# A minibinder against a Hymenobacter cytochrome b5 domain-containing protein

The binder covers a patch of loops and adjoining helical surface on a cytochrome b5 domain-containing protein from Hymenobacter. The patch combines leucines, histidines and a tyrosine with side chains of both charges.

Target sequence: MSDALTTYTKSQLALRNGQDRDEIWVAYQGNIYDVTRSRLWQRGNHYEHWAGQDLTRELDEDAPHLATVFDKFQIIGTLKS

Starting design, an 84-residue minibinder: SPEDEEVVEFVKMNLKWIDRQIEEFSGYPKIVKKLKKKKKEVEKAVKELYKKGLPDEALLKAKGKDLEFEQLVRKFKKEVAANQ

The predicted pose of the binder on its target:
Amino acid sequence: MSDALTTYTKSQLALRNGQDRDEIWVAYQGNIYDVTRSRLWQRGNHYEHWAGQDLTRELDEDAPHLATVFDKFQIIGTLKS
Amino acid sequence: SPEDEEVVEFVKMNLKWIDRQIEEFSGYPKIVKKLKKKKKEVEKAVKELYKKGLPDEALLKAKGKDLEFEQLVRKFKKEVAANQ
């Protein structure tokens, strides 16, 4: 059986920002991470970054060290390109 | 707890990143001096965070000081690039 993860659109991702809905999801390098229980992403915010979006460019360009936080969280899907 | 571990690991990673940024400016002594001064502000906030047992309020303060450091690094990178 395939273990393929669900693919989500940017519109579906955007609803999970800790403001519109309680879920807090962040996309990074094609993967969507569920950071809902993170102490770092409370209410969908981490520094100048907001959940519910693809942060690949922002993190890779300006703060690649911050992306290691996702190592502790489950990948729940992929972002439709 | 796993949630406390997340905070501790994040703080340790950030302090390592701060040191690497200062190293990257090693040819610019005036910039290094300013970055080291800001690093001390971050370390003070981190020390208080640990002293208080990792409460959210102290975590937000430490993140705020770290963001100030990141903004300073971006400013100096632009200044160095503009002078080359």
């Amino acid at each position: 059986m395939s273990d393929a993860l669900t693919t989500y659109t940017k519109s579906q991702l955007a609803l999970r920002n800790g403001q519109d809905r309680d879920e807090i999801w962040v996309a990074y390098q094609g993967n969507i991470y569920d950071v809902t229980r993170s102490r770092l992403w409370q209410r969908g915010n981490h520094y100048e970054h907001w959940a519910g979006q693809d942060l690949t460019r922002e993190l890779d360009e300006d703060a690649p060290h911050l992306a290691t936080v996702f190592d502790k969280f489950q990948i729940i899907g992929t972002l439709k390109s | 707890s796993p949630e406390d571990e997340e905070v501790v690991e994040f703080v340790k990673m950030n302090l390592k990143w701060i040191d690497r940024q200062i190293e990257e400016f090693s040819g610019y002594p005036k910039i290094v001096k300013k970055l080291k001064k800001k690093k001390k502000e971050v370390e003070k906030a981190v020390k208080e965070l640990y002293k208080k047992g990792l409460p959210d309020e102290a975590l937000l303060k430490a993140k705020g000081k770290d963001l100030e450091f990141e903004q300073l690094v971006r400013k100096f990178k632009k200044e160095v690039a503009a002078n080359q």

Binder helix 1 meets target residues including R39, L40, H65 and K72, while helix 3 runs from target R39 to E48. Both helices touch target Y47. All structures and binding changes described here come from computational assessment of predicted interfaces, and none is measured. Each mutant is built on, and compared with, the working design, meaning the best so far. Substitutions always refer to the binder.

## 1. D56A + L67D

In helix 3, D56 forms a salt bridge with target R39 and a hydrogen bond with target Q42, while L67 rests against target Y47. With D56A + L67D, the modelled complex seems far more loosely bound. No reliable pose emerges. Removing a charge pair and putting a carboxylate against an aromatic ring could both contribute. The starting design stays.

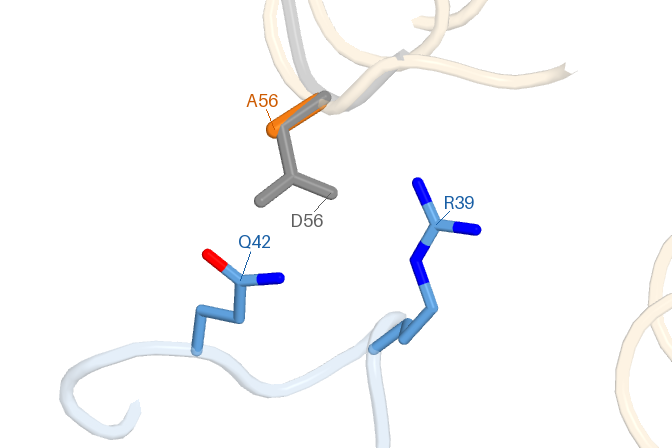
D56A overlaid on the earlier pose near target R39 and Q42, with the old side chain gray, the new one orange and target residues blue. Only one of the repeated predictions is pictured each time, with dashes for its possible hydrogen bonds; the text follows the consensus of the predictions, so the two can differ.

## 2. L59E + L67V

Binder L59, also in helix 3, grazes target R39 and L40, and L67 lies against target Y47. If these substitutions were made, binding would be expected to suffer greatly. The mutant cannot be placed with confidence. Lost nonpolar coverage is a plausible cause, since glutamate is charged and valine is shorter than leucine.

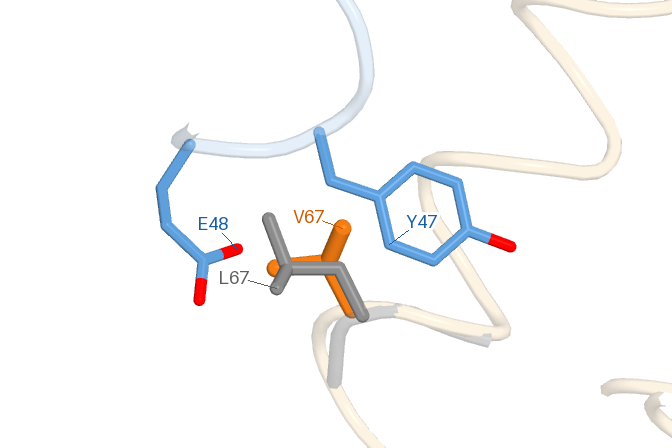
L67V overlaid on the earlier pose, with target Y47 and E48.

## 3. E6D

From helix 1, E6 hydrogen-bonds to target S38 and the R39 backbone, and fits against target S38, L40, K72 and F73. The mutant's predicted affinity decreases. Its new contacts are uncertain, but aspartate keeps the charge while losing one methylene, which suggests that reach matters here.

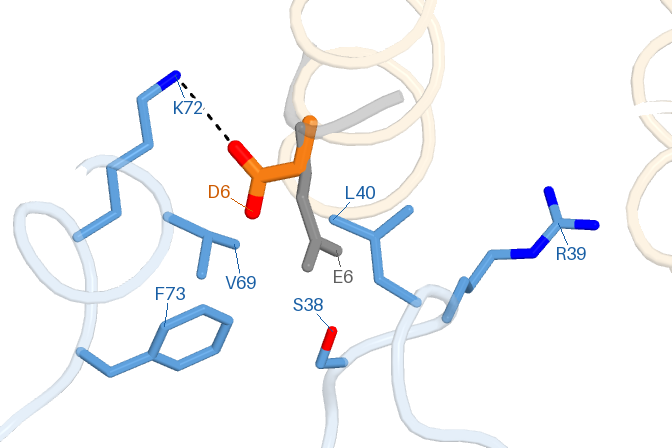
E6D among target S38, R39, L40, K72 and F73.

## 4. E9Q

E9, in helix 1, lies against target K72 and forms a salt bridge with it. With E9Q, the modelled complex seems about as tightly bound. Q9 has no lasting target contact, so the bridge appears to add little, as is common when water competes for charged groups. The substitution is not kept.

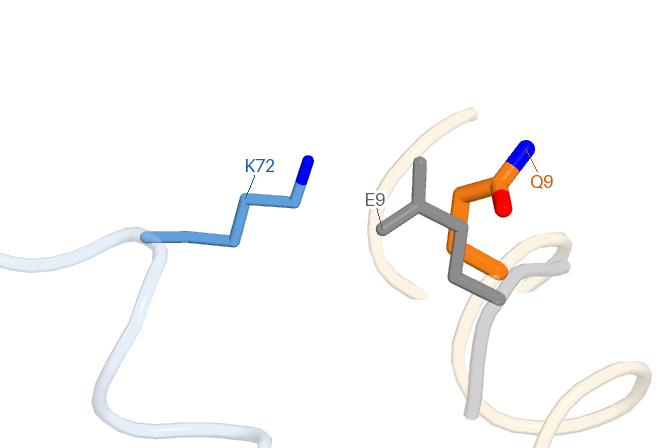
E9Q beside target K72.

## 5. L54Q + L67I + E70I

The backbone of binder loop residue L54 hydrogen-bonds to target R39. In helix 3, L67 touches target Y47, and E70 sits near the like charge of target E48. If all three were replaced, predicted binding would be essentially untouched.

Q54 adds a hydrogen bond to target R39, I67 touches target Y47 and E48, and I70 meets target Y47 and H65. Meanwhile, binder N14 switches its hydrogen bond from target Y47 to H65, and binder W17 loses its own bond to that histidine. Gains and losses may cancel. The working design is unchanged.

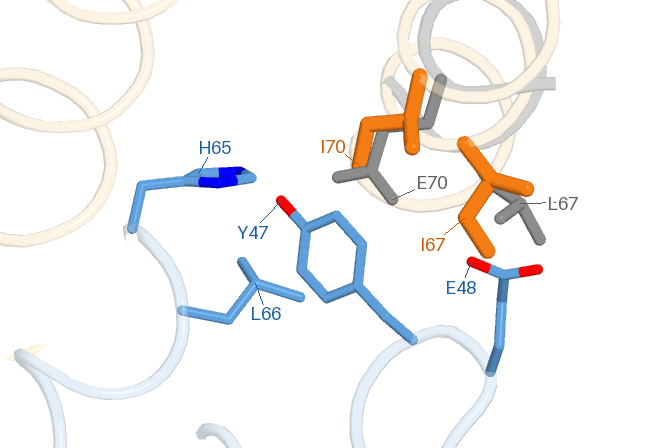
E70I and L67I with target Y47, E48, H65 and L66.

## 6. E6P + E9R + E70L

Binder E6 bonds to target S38 and R39, E9 pairs with target K72, and E70 lies near target E48. The triple mutant's computed affinity falls, and its pose is unresolved. Proline cannot make glutamate's hydrogen bonds and may distort helix 1, while arginine could repel target K72. The effect of L70 cannot be separated from these.

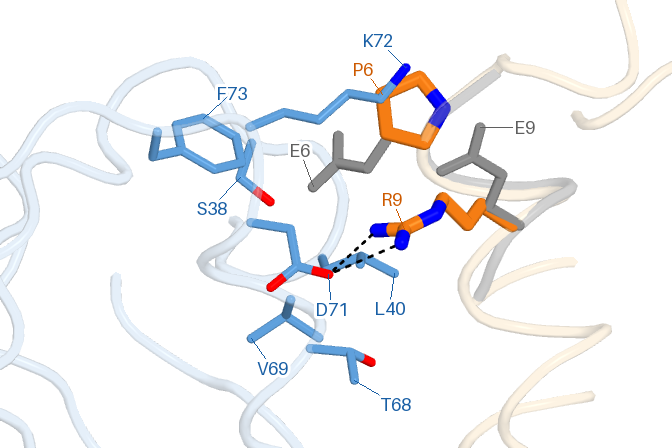
E6P and E9R near target S38, L40, K72 and F73.

## 7. E70M

This substitution replaces only the helix 3 glutamate that neighbors target E48. With E70M, the modelled complex seems far more tightly bound, and the mutant becomes the working design.

M70 settles against target Y47, H65 and L66, and binder R74 gains a hydrogen bond to the backbone of target D62. Relief of charge repulsion is a likely reason, perhaps helped by methionine's flexible fit. Mutants 5 and 6 also remove this charge, but their other substitutions or branched side chains may offset the benefit.

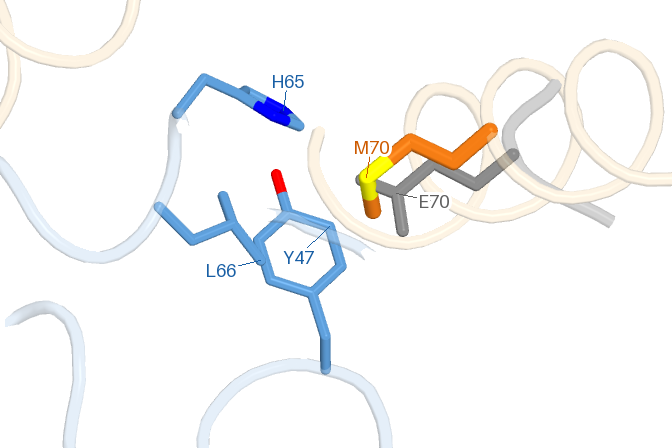
E70M with target Y47, H65 and L66.

## 8. K38A + K63M

Binder K38, in helix 2, has no persistent target contact. K63, in helix 3, hydrogen-bonds to target H46 and the L40 backbone and leans on target Y47. If both were replaced, binding would be expected to improve. The pair is carried forward.

M63 makes nonpolar contact with target L40 and Y47, while binder R74 loses its bond to target D62. Lysine's hydrogen bonds may not repay the cost of stripping water from its charge, although an indirect contribution from helix-favoring A38 cannot be excluded.

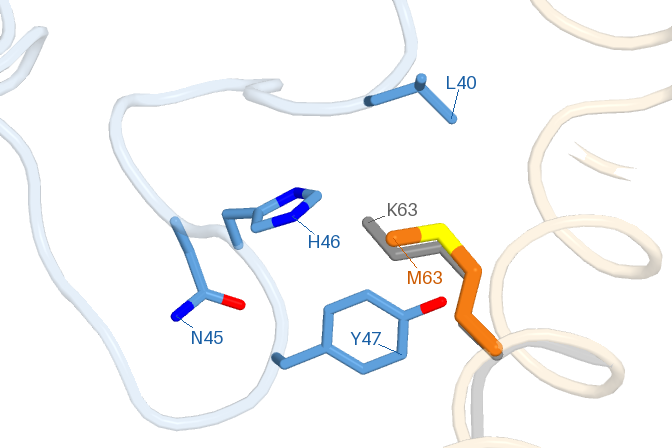
K63M with target L40, N45, H46 and Y47.

## 9. E3Q + L54F + D66E

E3, in helix 1, forms a salt bridge with target R37 and touches target R39, to which the L54 backbone also bonds. D66, in helix 3, touches and hydrogen-bonds to target Y47. This mutant's predicted affinity decreases, and it is set aside.

Q3 keeps only the R39 contact, while F54 and E66 preserve their predecessors' interactions. Binder E6 loses contact with target F73, and binder M63 with target L40. These small losses may add up, but no single cause is established.

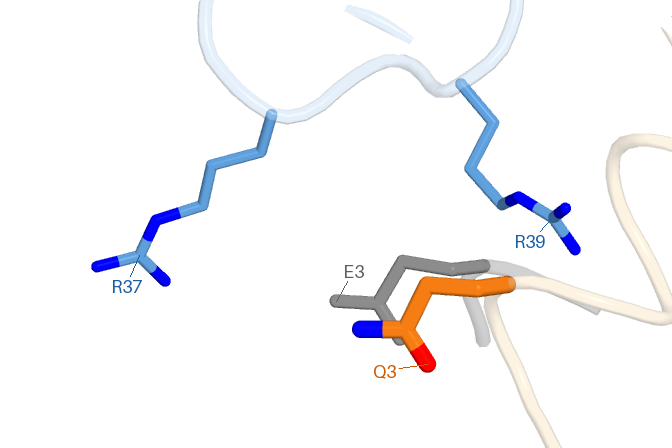
E3Q beside target R37 and R39.

## 10. F10N + L54F + D66E

F10, in helix 1, fits against target L40, H46, Y47 and L66. Binder L54 and D66 bond to target R39 and Y47, respectively. With these substitutions, the modelled complex seems more tightly bound, and all three enter the working design.

N10 still touches target L40 and now hydrogen-bonds to Y47, while F54 and E66 keep the earlier contacts. Binder L67 gains contact with target E48. Comparison with mutant 9 points toward N10 as helpful, though the two also differ at position 3. The salt bridge from binder E3 to target R37 disappears here too, so it seems dispensable.

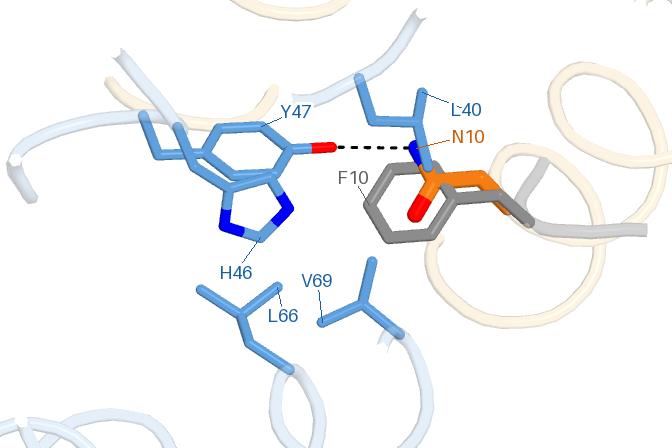
F10N among target L40, H46, Y47, L66 and V69.

## 11. M70Q

Binder M70 lies across target Y47, H65 and L66. If M70Q were made, predicted binding would remain about the same. Q70 touches only H65 of the three, suggesting that the earlier gain owes more to removing the negative charge than to methionine's packing. The working design retains M70.

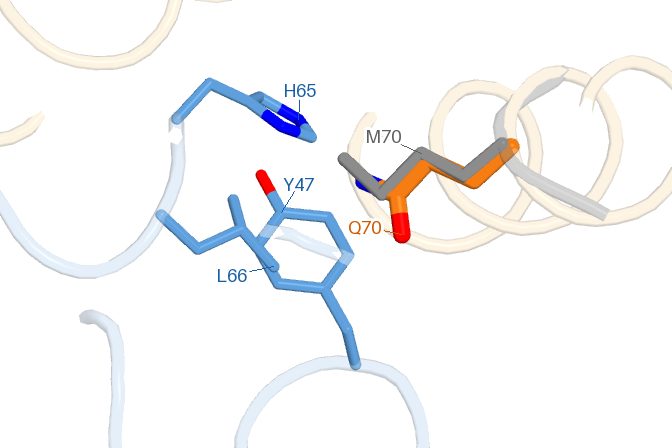
M70Q with target Y47, H65 and L66.

## 12. E9L + R74Y

E9 in helix 1 and R74 in helix 3 form salt bridges with target K72 and E48, respectively. The mutant's computed affinity drops sharply, and no dependable pose is found. Since E9Q is tolerated in the starting design, loss of the arginine is the stronger suspect, though neither substitution is tested alone.

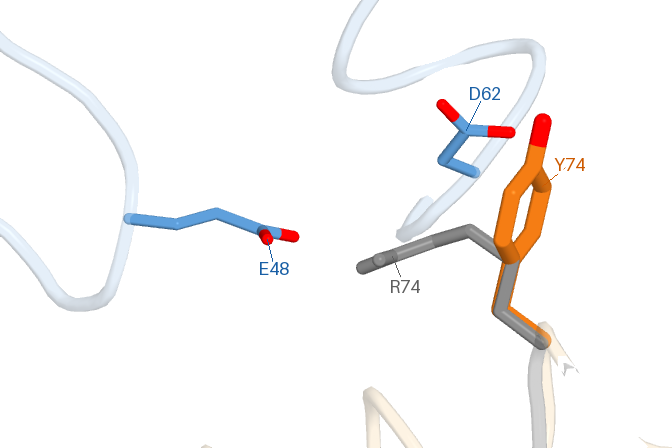
R74Y overlaid on the earlier pose, with target E48 and D62.

## 13. L59V + E66S

Along helix 3, L59 now rests against target R39 and L40, and E66 touches and hydrogen-bonds to target Y47. With L59V + E66S, the modelled complex seems much more loosely bound. Its geometry is uncertain. Both replacements may be too short to reach these partners, and both favor a helix less than the residues they replace.

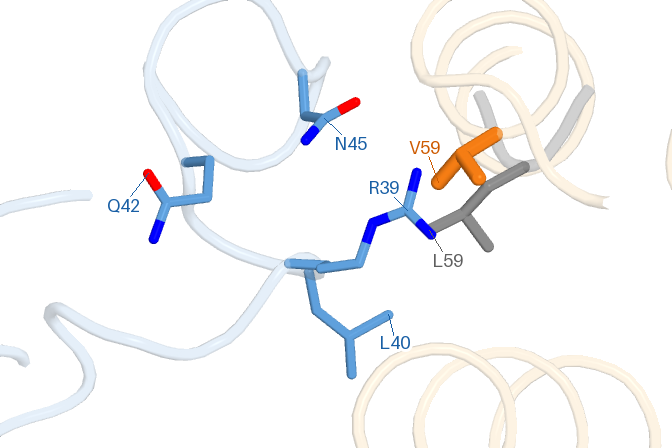
L59V near target R39, L40, Q42 and N45.

## 14. D56N + L59W + M63W

These positions occupy successive turns of helix 3: D56 engages target R39 and Q42, L59 touches target R39 and L40, and M63 covers target L40 and Y47. If all three were changed, binding would be expected to weaken severely. There is no trustworthy pose to inspect, but two tryptophans could crowd the target loop, and asparagine cannot maintain the salt bridge.

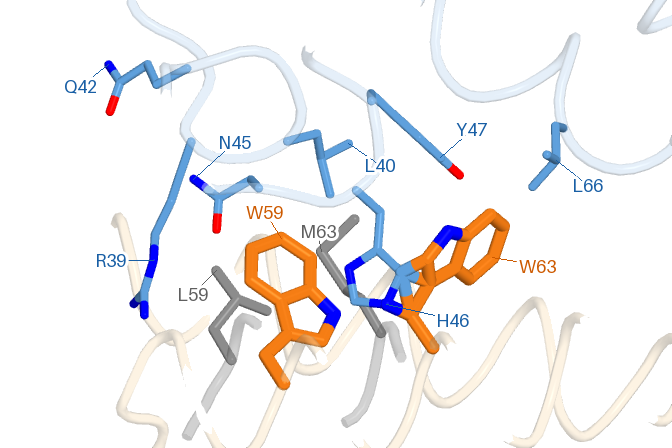
M63W and L59W near target R39, L40, Q42, H46 and Y47.

## 15. E9M + R74P

Binder E9 pairs with target K72, and binder R74 with target E48. This mutant's predicted affinity falls steeply. Neither new residue holds a stable target contact, so both salt bridges are gone, and proline may also disrupt helix 3. As in mutant 12, position 74 is implicated without being isolated.

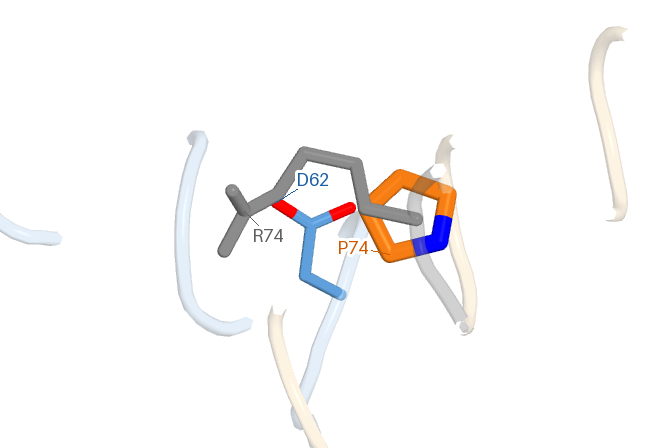
R74P near target D62, with the old binder overlaid on the new pose.

## 16. N10F

Binder N10 touches target L40 and hydrogen-bonds to target Y47, and this substitution restores the starting residue. With N10F, the modelled complex seems far more loosely bound.

F10 contacts target L40, H46, Y47, L66 and V69 but lacks the hydrogen bond. Binder R74 gains contact with target D62, while binder E6 and L67 lose touch with target F73 and E48, respectively. The reversal isolates the value of asparagine in this design. A small polar group apparently suits the site better than a ring that touches more residues but may displace neighboring contacts.

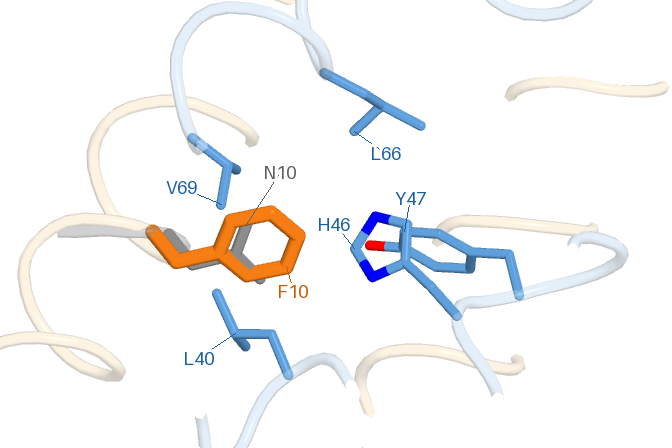
N10F among target L40, H46, Y47, L66 and V69.

## 17. V7W + M63L + Q71H

V7, in helix 1, lies against target R39. In helix 3, M63 covers target L40 and Y47, and Q71 just brushes target E48. If these substitutions were made, predicted binding would be badly compromised. The new contacts cannot be assigned reliably. Tryptophan may be too large, or branched leucine may fit less well than methionine. The mutant is not kept.

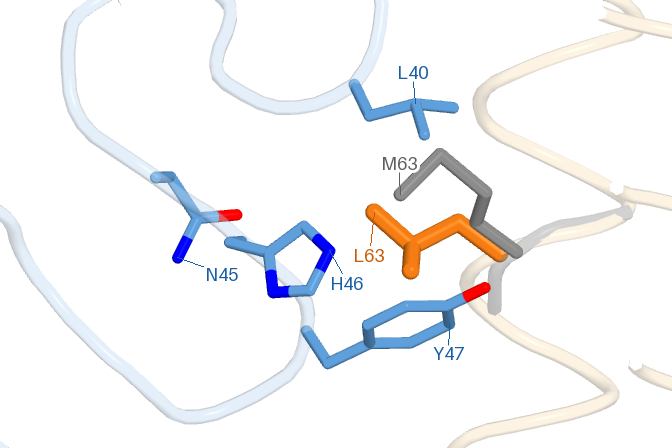
M63L overlaid on the earlier pose, with target L40, N45, H46 and Y47.

## The final design and what the target favors

The best design is mutant 10, which carries F10N + K38A + L54F + K63M + D66E + E70M and is predicted to bind far better than the starting design.

Final sequence: SPEDEEVVENVKMNLKWIDRQIEEFSGYPKIVKKLKKAKKEVEKAVKELYKKGFPDEALLKAMGKELEFMQLVRKFKKEVAANQ

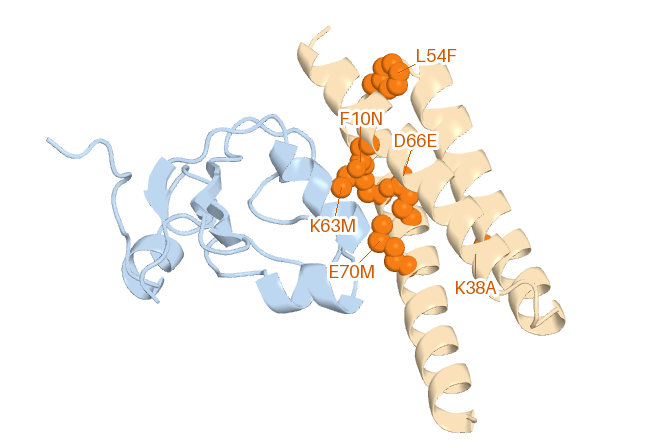
The final complex, with the target pale blue, the binder pale orange and side chains that differ from the start as orange spheres.

The predictions favor a binder that surrounds target Y47 with mixed chemistry: hydrogen bonds from N10, N14 and E66, and nonpolar contact from M63, L67 and M70. The clearest preferences are asparagine over phenylalanine at binder position 10 and an uncharged, flexible side chain at position 70, where methionine and glutamine serve about equally. Binder M13 and W17 cover target H65, although neither is varied.

Around target S38 to Q42, the predictions favor the full reach of glutamate at binder position 6. Combined substitutions suggest, less directly, keeping aspartate at 56 and medium-sized nonpolar residues at 59 and 63, along with arginine at 74 opposite target E48. The salt bridges from binder positions 3 and 9 appear less important.

The modelled results argue against a negative charge at binder position 70 or a shortened side chain at 6. More tentatively, they also disfavor acids at 59 and 67, tryptophans against the target loop, and proline in either contacting helix.